The surface this nanobody covers on DNA polymerase III subunit chi, from Rhodocyclales, is made of two helix-borne tryptophans and neighbouring loops that mix hydrophobic and charged side chains. All structures and binding outcomes here are computed predictions, and none comes from an assay.

Target sequence: MTEVNCYHDQPDRLTQAVRLAALAWERRKPITFFIPDPARAEAFDKALWANDPLSFIPHCHSNSAEADRTLIIITDNLDVVQQDELLVNLADEVPAGFARYQRLFEIVTRHDDDKATARERMAFYKDRGYPITYRKSN

Starting nanobody sequence: EVQLVESGGGLVQAGESLRLSCAASGSISDFLGTGWYRQPPGKQREGVAAIRSDGSKRYAESVKGRFAISKANAKNTVYLQMNSLRPEDTAVYYCKVVYRNQEYWGQGTQVTVSS

Backbone model:
């Protein structure tokens, strides 16, 4: 059953997402980033290129020819991704198909509108009996 | 196993150019990406430029417009063209490649820019 990990009280979602990508790369773990919004996906791609110092964290979109040999995958559709270990949600909705993953990371910022949409997602997981672990940054 | 050999470093005057080369023992088409890093005296290593397998390129702000990364797949080589060099570009320059999800680093080549 998918374990839900919630990083709450974050200053912004992308900073924590980049930290998760860097950690996964250090450990050579496959990780999927669900980002259906194109502007958010572009911002995350730029952040991975520009991580301090200019970090060369290999990644690609799920529609790339290199997807089957790339550990860090960005996608708008979990159905086309072959990974099933680690999932990071960067959407405002529950990702369709999350339940096949071993672990799902949710990132919740201090902003009220982000907390409101996150509250709905966390209620969905709780109501369906998914185990939830809350983590604070730092 | 991948082996990387950097060359092309040296001592130059400000405003001059150098071209660094990184020769790889593996096929470049198998690499997920490659980049150049530098370590200035007494500072931490920092990224300079990167090129992905799809040909997309990124540069540090401090080198944009002066440096150009390229690759020659037939020669198994990645290049860094460094133009309009400044004393602050003085560093040991390293190439890095990613092959089968492992990072491989070259030994480094010294670039010294005098005023």
């Amino acid at each position: 059953m998918t374990e839900v990990n919630c990083y709450h009280d974050q200053p912004d979602r992308l900073t924590q997402a980049v930290r998760l990508a860097a950690l996964a790369w250090e450990r050579r773990k496959p990780i999927t980033f669900f980002i259906p919004d194109p502007a958010r996906a572009e911002a995350f791609d730029k952040a991975l290129w520009a991580n301090d110092p200019l970090s060369f964290i290999p990644h690609c979109h799920s529609n790339s020819a290199e997807a089957d040999r790339t550990l860090i995958i960005i996608t708008d559709n979990l159905d086309v991704v072959q990974q099933d270990e680690l999932l990071v949600n960067l959407a405002d909705e529950v990702p369709a198909g999350f339940a096949r993953y071993q672990r799902l990371f949710e990132i919740v910022t201090r902003h009220d509108d982000d907390k409101a949409t996150a509250r709905e997602r966390m209620a969905f997981y709780k109501d369906r009996g998914y185990p939830i672990t809350y983590r604070k940054s730092n | 196993e991948v082996q990387l050999v950097e060359s092309g470093g040296g001592l130059v005057q400000a405003g001059e150019s150098l071209r660094l080369s990184c020769a790889a023992s593996g096929s470049i088409s198998d690499f997920l990406g490659t980049g150049w890093y530098r370590q200035p005296p007494g500072k931490q290593r920092e990224g300079v430029a990167a090129i992905r397998s799809d040909g997309s390129k990124r540069y540090a702000e401090s080198v944009k417009g002066r440096f150009a990364i390229s690759k020659a797949n037939a020669k198994n080589t990645v290049y860094l063209q460094m133009n309009s060099l400044r004393p602050e570009d003085t560093a040991v320059y390293y190439c890095k490649v990613v092959y089968r999800n492992q990072e491989y680093w070259g030994q480094g080549t010294q670039v010294t820019v005098s005023s």

Numbering runs sequentially along each chain, without an antibody scheme. In the starting model, CDR1 lies against the target's Glu66 and Arg69, CDR2 covers its Trp49 and Phe56, and CDR3 gathers around its Trp25. Each mutant is compared with the parent sequence, meaning the best design up to that point.

The pair p.Arg52Leu + p.Arg58Tyr, compared with the parent sequence, is predicted to reduce affinity. Both CDR2 arginines rest against the target's Trp49, and Arg52 also forms a salt bridge with its Asp45 and a hydrogen bond with its His59. Leucine can make neither polar interaction, but the mutant cannot be placed reliably and the two effects cannot be separated.

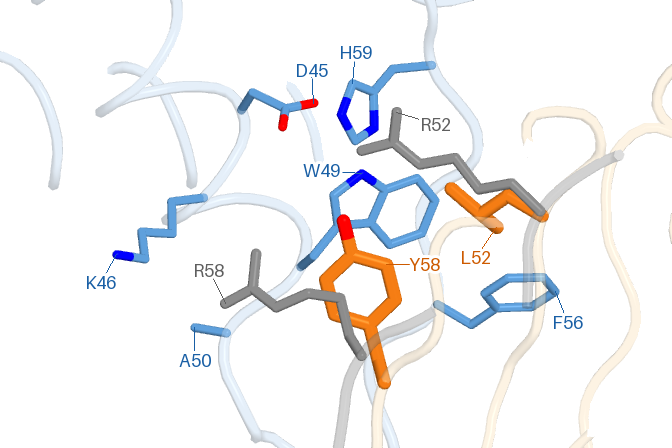
The replacements p.Arg52Leu + p.Arg58Tyr, with old side chains gray, new ones orange and target residues, including Asp45, Trp49 and His59, blue. The close-ups each come from a single predicted structure, whose polar contacts are dashed; the discussion ignores those that don't recur across predictions.

What p.Lys57Ile is expected to do to binding is weaken it. This CDR2 lysine has no lasting contact with the target, and the mutant has no dependable docked model, so the contacts leave the loss unexplained.

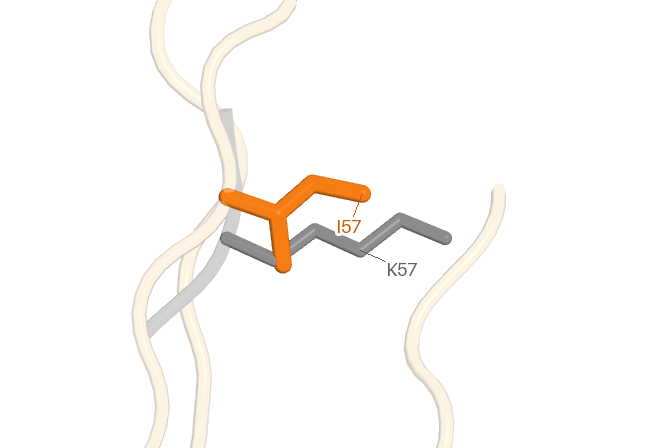
The replacement p.Lys57Ile, with no target residue near enough to draw.

Modelling suggests that, with p.Thr34Asn + p.Arg58Lys, the binder loses affinity. In CDR1, Thr34 grazes the target's Phe56, whereas Asn34 makes no persistent contact. Lys58 stays against the target's Trp49 and adds hydrogen bonds to the backbone of its Trp49, Asp52 and Ser55. Elsewhere, the binder's Glu103 loses its hydrogen bond to the target's Trp25, which may help offset those gains.

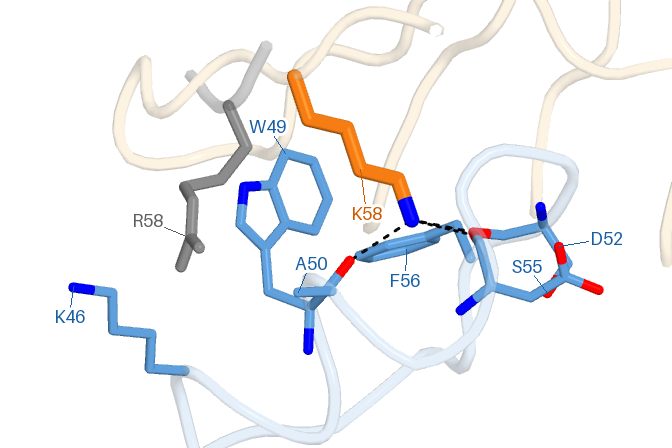
The replacement p.Arg58Lys beside the target's Trp49, Asp52 and Ser55.

Applied alone, p.Arg58Thr is predicted to be severely detrimental to binding. Arginine lays its long side chain against the target's Trp49, and the short, polar threonine probably covers that ring poorly, though there is no trustworthy model of the mutant complex to show it.

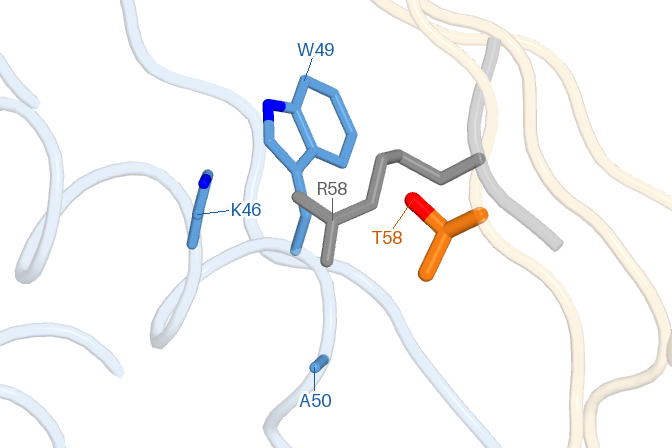
The replacement p.Arg58Thr near the target's Lys46, Trp49 and Ala50.

Relative to the still unchanged parent sequence, p.Gly33Leu is predicted to enhance affinity. The CDR1 glycine only brushes the target's Phe56, while leucine settles against both that ring and Trp49. The likely gain is burial of aromatic surface that glycine leaves uncovered. This mutant becomes the parent sequence.

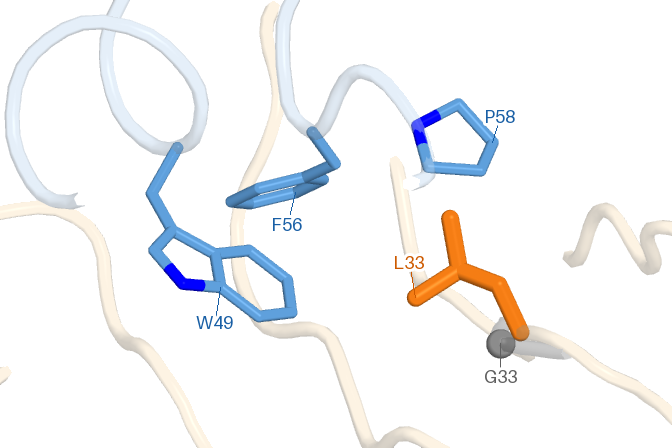
The replacement p.Gly33Leu with the target's Trp49, Phe56 and Pro58.

The computed effect of p.Glu103Asp is to leave binding about as it is. In CDR3, Glu103 lies against the target's Trp25 and hydrogen-bonds to it; the shorter aspartate instead forms a salt bridge with the target's Arg28. It looks like an even trade, and Glu103 stays.

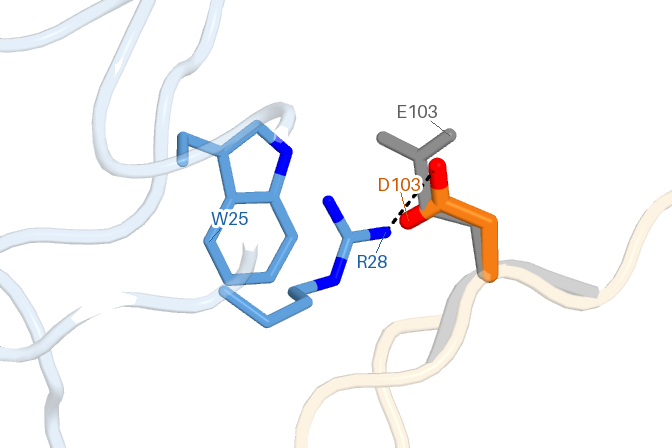
The replacement p.Glu103Asp with the target's Trp25 and Arg28.

The models indicate that, upon p.Asp54Arg, the binder loses affinity. Asp54 in CDR2 sits near the like-charged Glu66 of the target, so charge reversal looks attractive. Arginine does lean on the target's Ala65 and Glu66, with a backbone hydrogen bond to the latter, but forms no salt bridge. These contacts do not account for the decline.

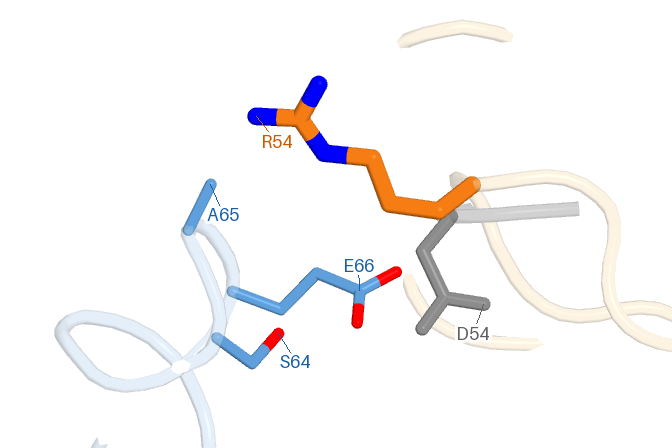
The replacement p.Asp54Arg beside the target's Ser64, Ala65 and Glu66.

In this binder, p.Ser53Thr is predicted to be neutral for binding. Either CDR2 residue touches the target's Glu66 and hydrogen-bonds to it, so the extra methyl group apparently adds little. The parent sequence keeps serine.

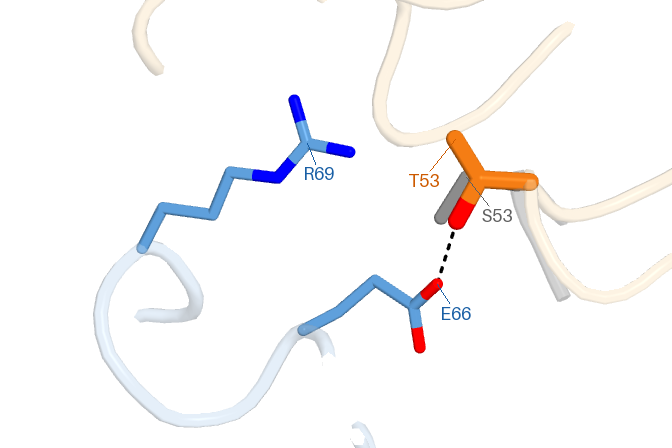
The replacement p.Ser53Thr with the target's Glu66 and Arg69.

Against the parent sequence, p.Phe31Glu is predicted to preserve affinity. Phe31 in CDR1 merely skims the target's Arg69, and glutamate finds no regular partner. Tolerance of so different a side chain suggests a peripheral position. The replacement is not kept.

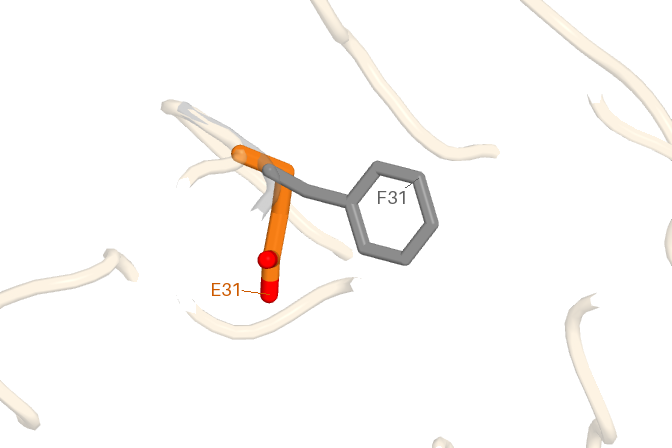
The replacement p.Phe31Glu, with no target residue within drawing range.

What p.Asn101Leu + p.Glu103Met does to predicted binding is weaken it greatly. In CDR3, Asn101 fits against the target's Trp25 and Leu71 and makes a backbone hydrogen bond with its Arg28, while Glu103 hydrogen-bonds to that same tryptophan. With both side chains hydrophobic, no convincing binding mode emerges. This patch may need polar partners, although neither replacement can be singled out.

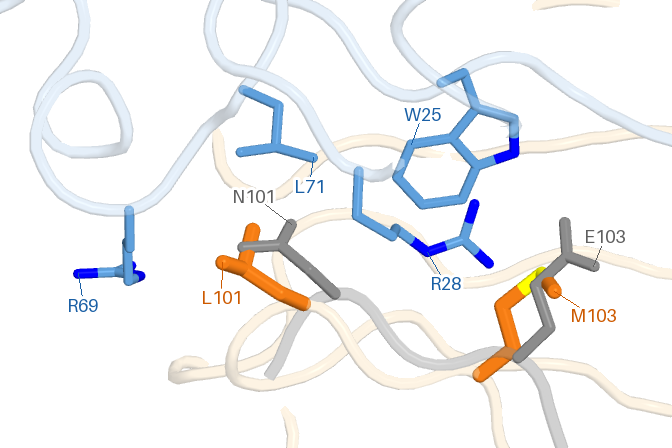
The replacements p.Asn101Leu + p.Glu103Met near the target's Trp25, Arg28 and Leu71.

Modelling suggests that p.Asn101His costs the binder affinity. Histidine retains the backbone hydrogen bond with the target's Arg28 and the contact with its Leu71, but no longer rests on Trp25. The bulkier ring perhaps fits less well beside that tryptophan than the compact amide.

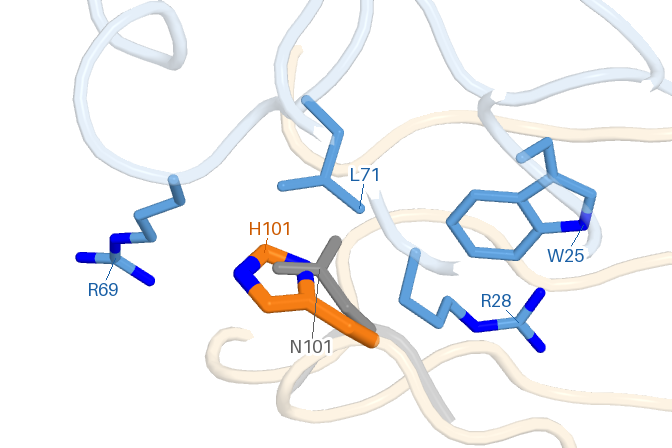
The replacement p.Asn101His with the target's Trp25, Arg28 and Leu71.

Applied to CDR1, p.Asp30Glu is predicted to be neutral. In this background either acid makes only glancing contact with the target's Arg69, so the longer reach seems to buy nothing. Asp30 remains.

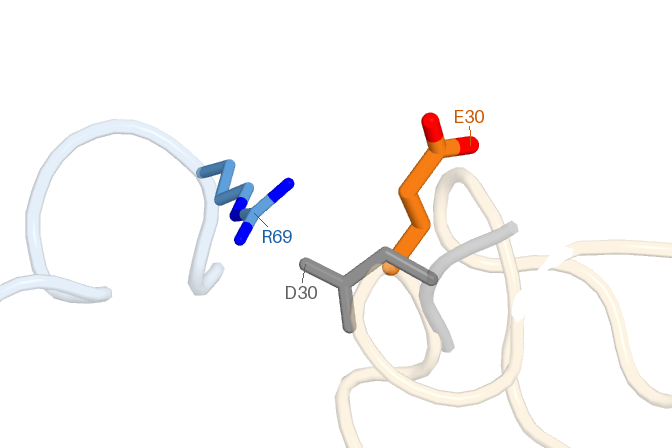
The replacement p.Asp30Glu beside the target's Arg69.

Compared with the parent sequence, p.Arg58Ile is expected to preserve affinity. With Leu33 present, Arg58 forms a salt bridge with the target's Asp45 as well as lying on its Trp49. Isoleucine gives up the bridge but contacts both Trp49 and Phe56, while the binder's Ala50 loses touch with Trp49. Broader hydrophobic contact plausibly compensates, which may be what threonine could not offer, albeit in a different background. Arginine is retained.

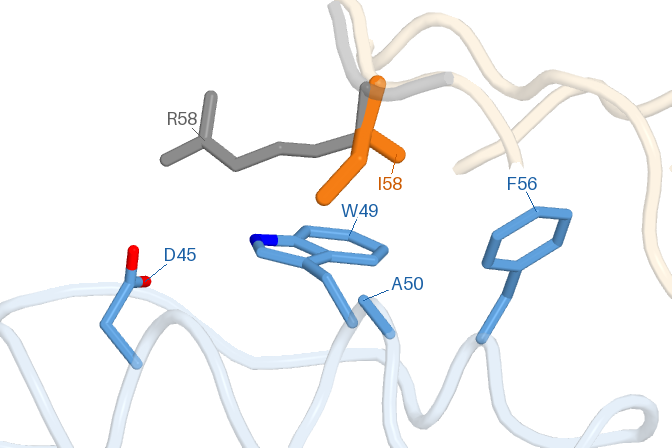
The replacement p.Arg58Ile with the target's Asp45, Trp49 and Phe56.

The modelled effect of p.Arg52Ser + p.Arg58His is to strengthen binding greatly. Arg52 in the parent sequence lies on the target's Trp49 and hydrogen-bonds to the backbone of its His59, whereas serine scarcely reaches Trp49. His58 gives up the salt bridge to the target's Asp45 and sits against both Trp49 and Phe56, and the binder's Ala50 again parts from Trp49. Isoleucine reaches the same rings without a gain, so those contacts alone are not the explanation. Histidine may fit better, or serine may relieve crowding, but neither is tested alone. Both are carried into the new parent sequence.

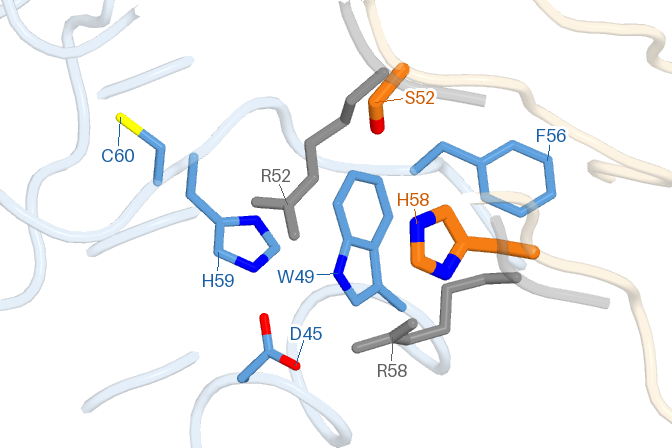
The replacements p.Arg52Ser + p.Arg58His among the target's Asp45, Trp49, Phe56 and His59.

The calculations suggest that, with p.Asp30Gln + p.His58Tyr, the binder loses much of its affinity. In the parent sequence, Asp30 makes a backbone hydrogen bond with the target's Arg69, and His58 contacts its Trp49 and Phe56; the mutant finds no reliable placement. Tyrosine may be too large here, since both mutants carrying it at position 58 fare worse, but each also has a second replacement. Neither change is kept.

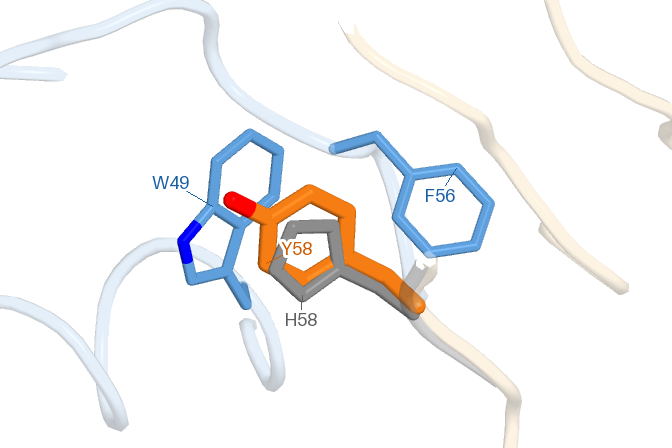
The replacement p.His58Tyr, with the mutant laid onto the parent sequence's pose, beside the target's Trp49 and Phe56.

The best design overall is p.Gly33Leu + p.Arg52Ser + p.Arg58His, which has a confidently modelled interface and is predicted to bind far better than the starting nanobody.

Final sequence: EVQLVESGGGLVQAGESLRLSCAASGSISDFLLTGWYRQPPGKQREGVAAISSDGSKHYAESVKGRFAISKANAKNTVYLQMNSLRPEDTAVYYCKVVYRNQEYWGQGTQVTVSS

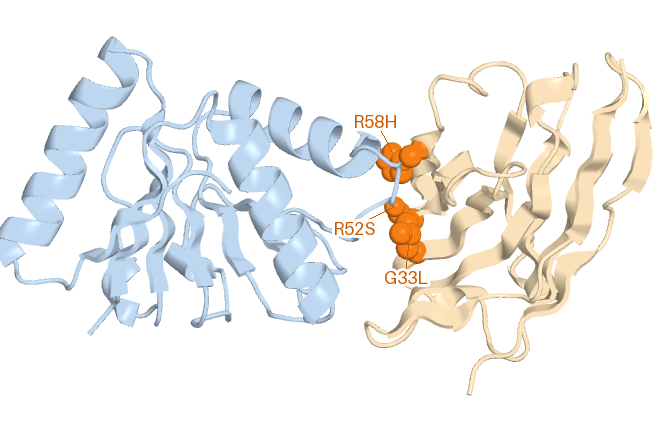
The whole final complex, with the target pale blue, the binder pale orange and the side chains that differ from the start as orange spheres.

The predictions favor a binder that covers the target's Trp49 and Phe56, using leucine at position 33 and histidine at 58 paired with a small serine at 52. The binder's Ala50 and framework Tyr37 also meet Phe56, while its Tyr37 and Gly47 hydrogen-bond to the target backbone at Ser55 and Leu54, respectively. Around the target's Trp25, they favor hydrophobic Val98, compact, polar Asn101 and an acid at 103. The target's Glu66 is served by the binder's Leu32 and a small hydroxyl side chain at 53, while binder position 30 accepts either acid and 31 tolerates glutamate. The models argue against threonine at binder position 58, histidine at 101, arginine at 54, isoleucine at 57 and making 101 and 103 hydrophobic together, and less certainly against tyrosine at 58.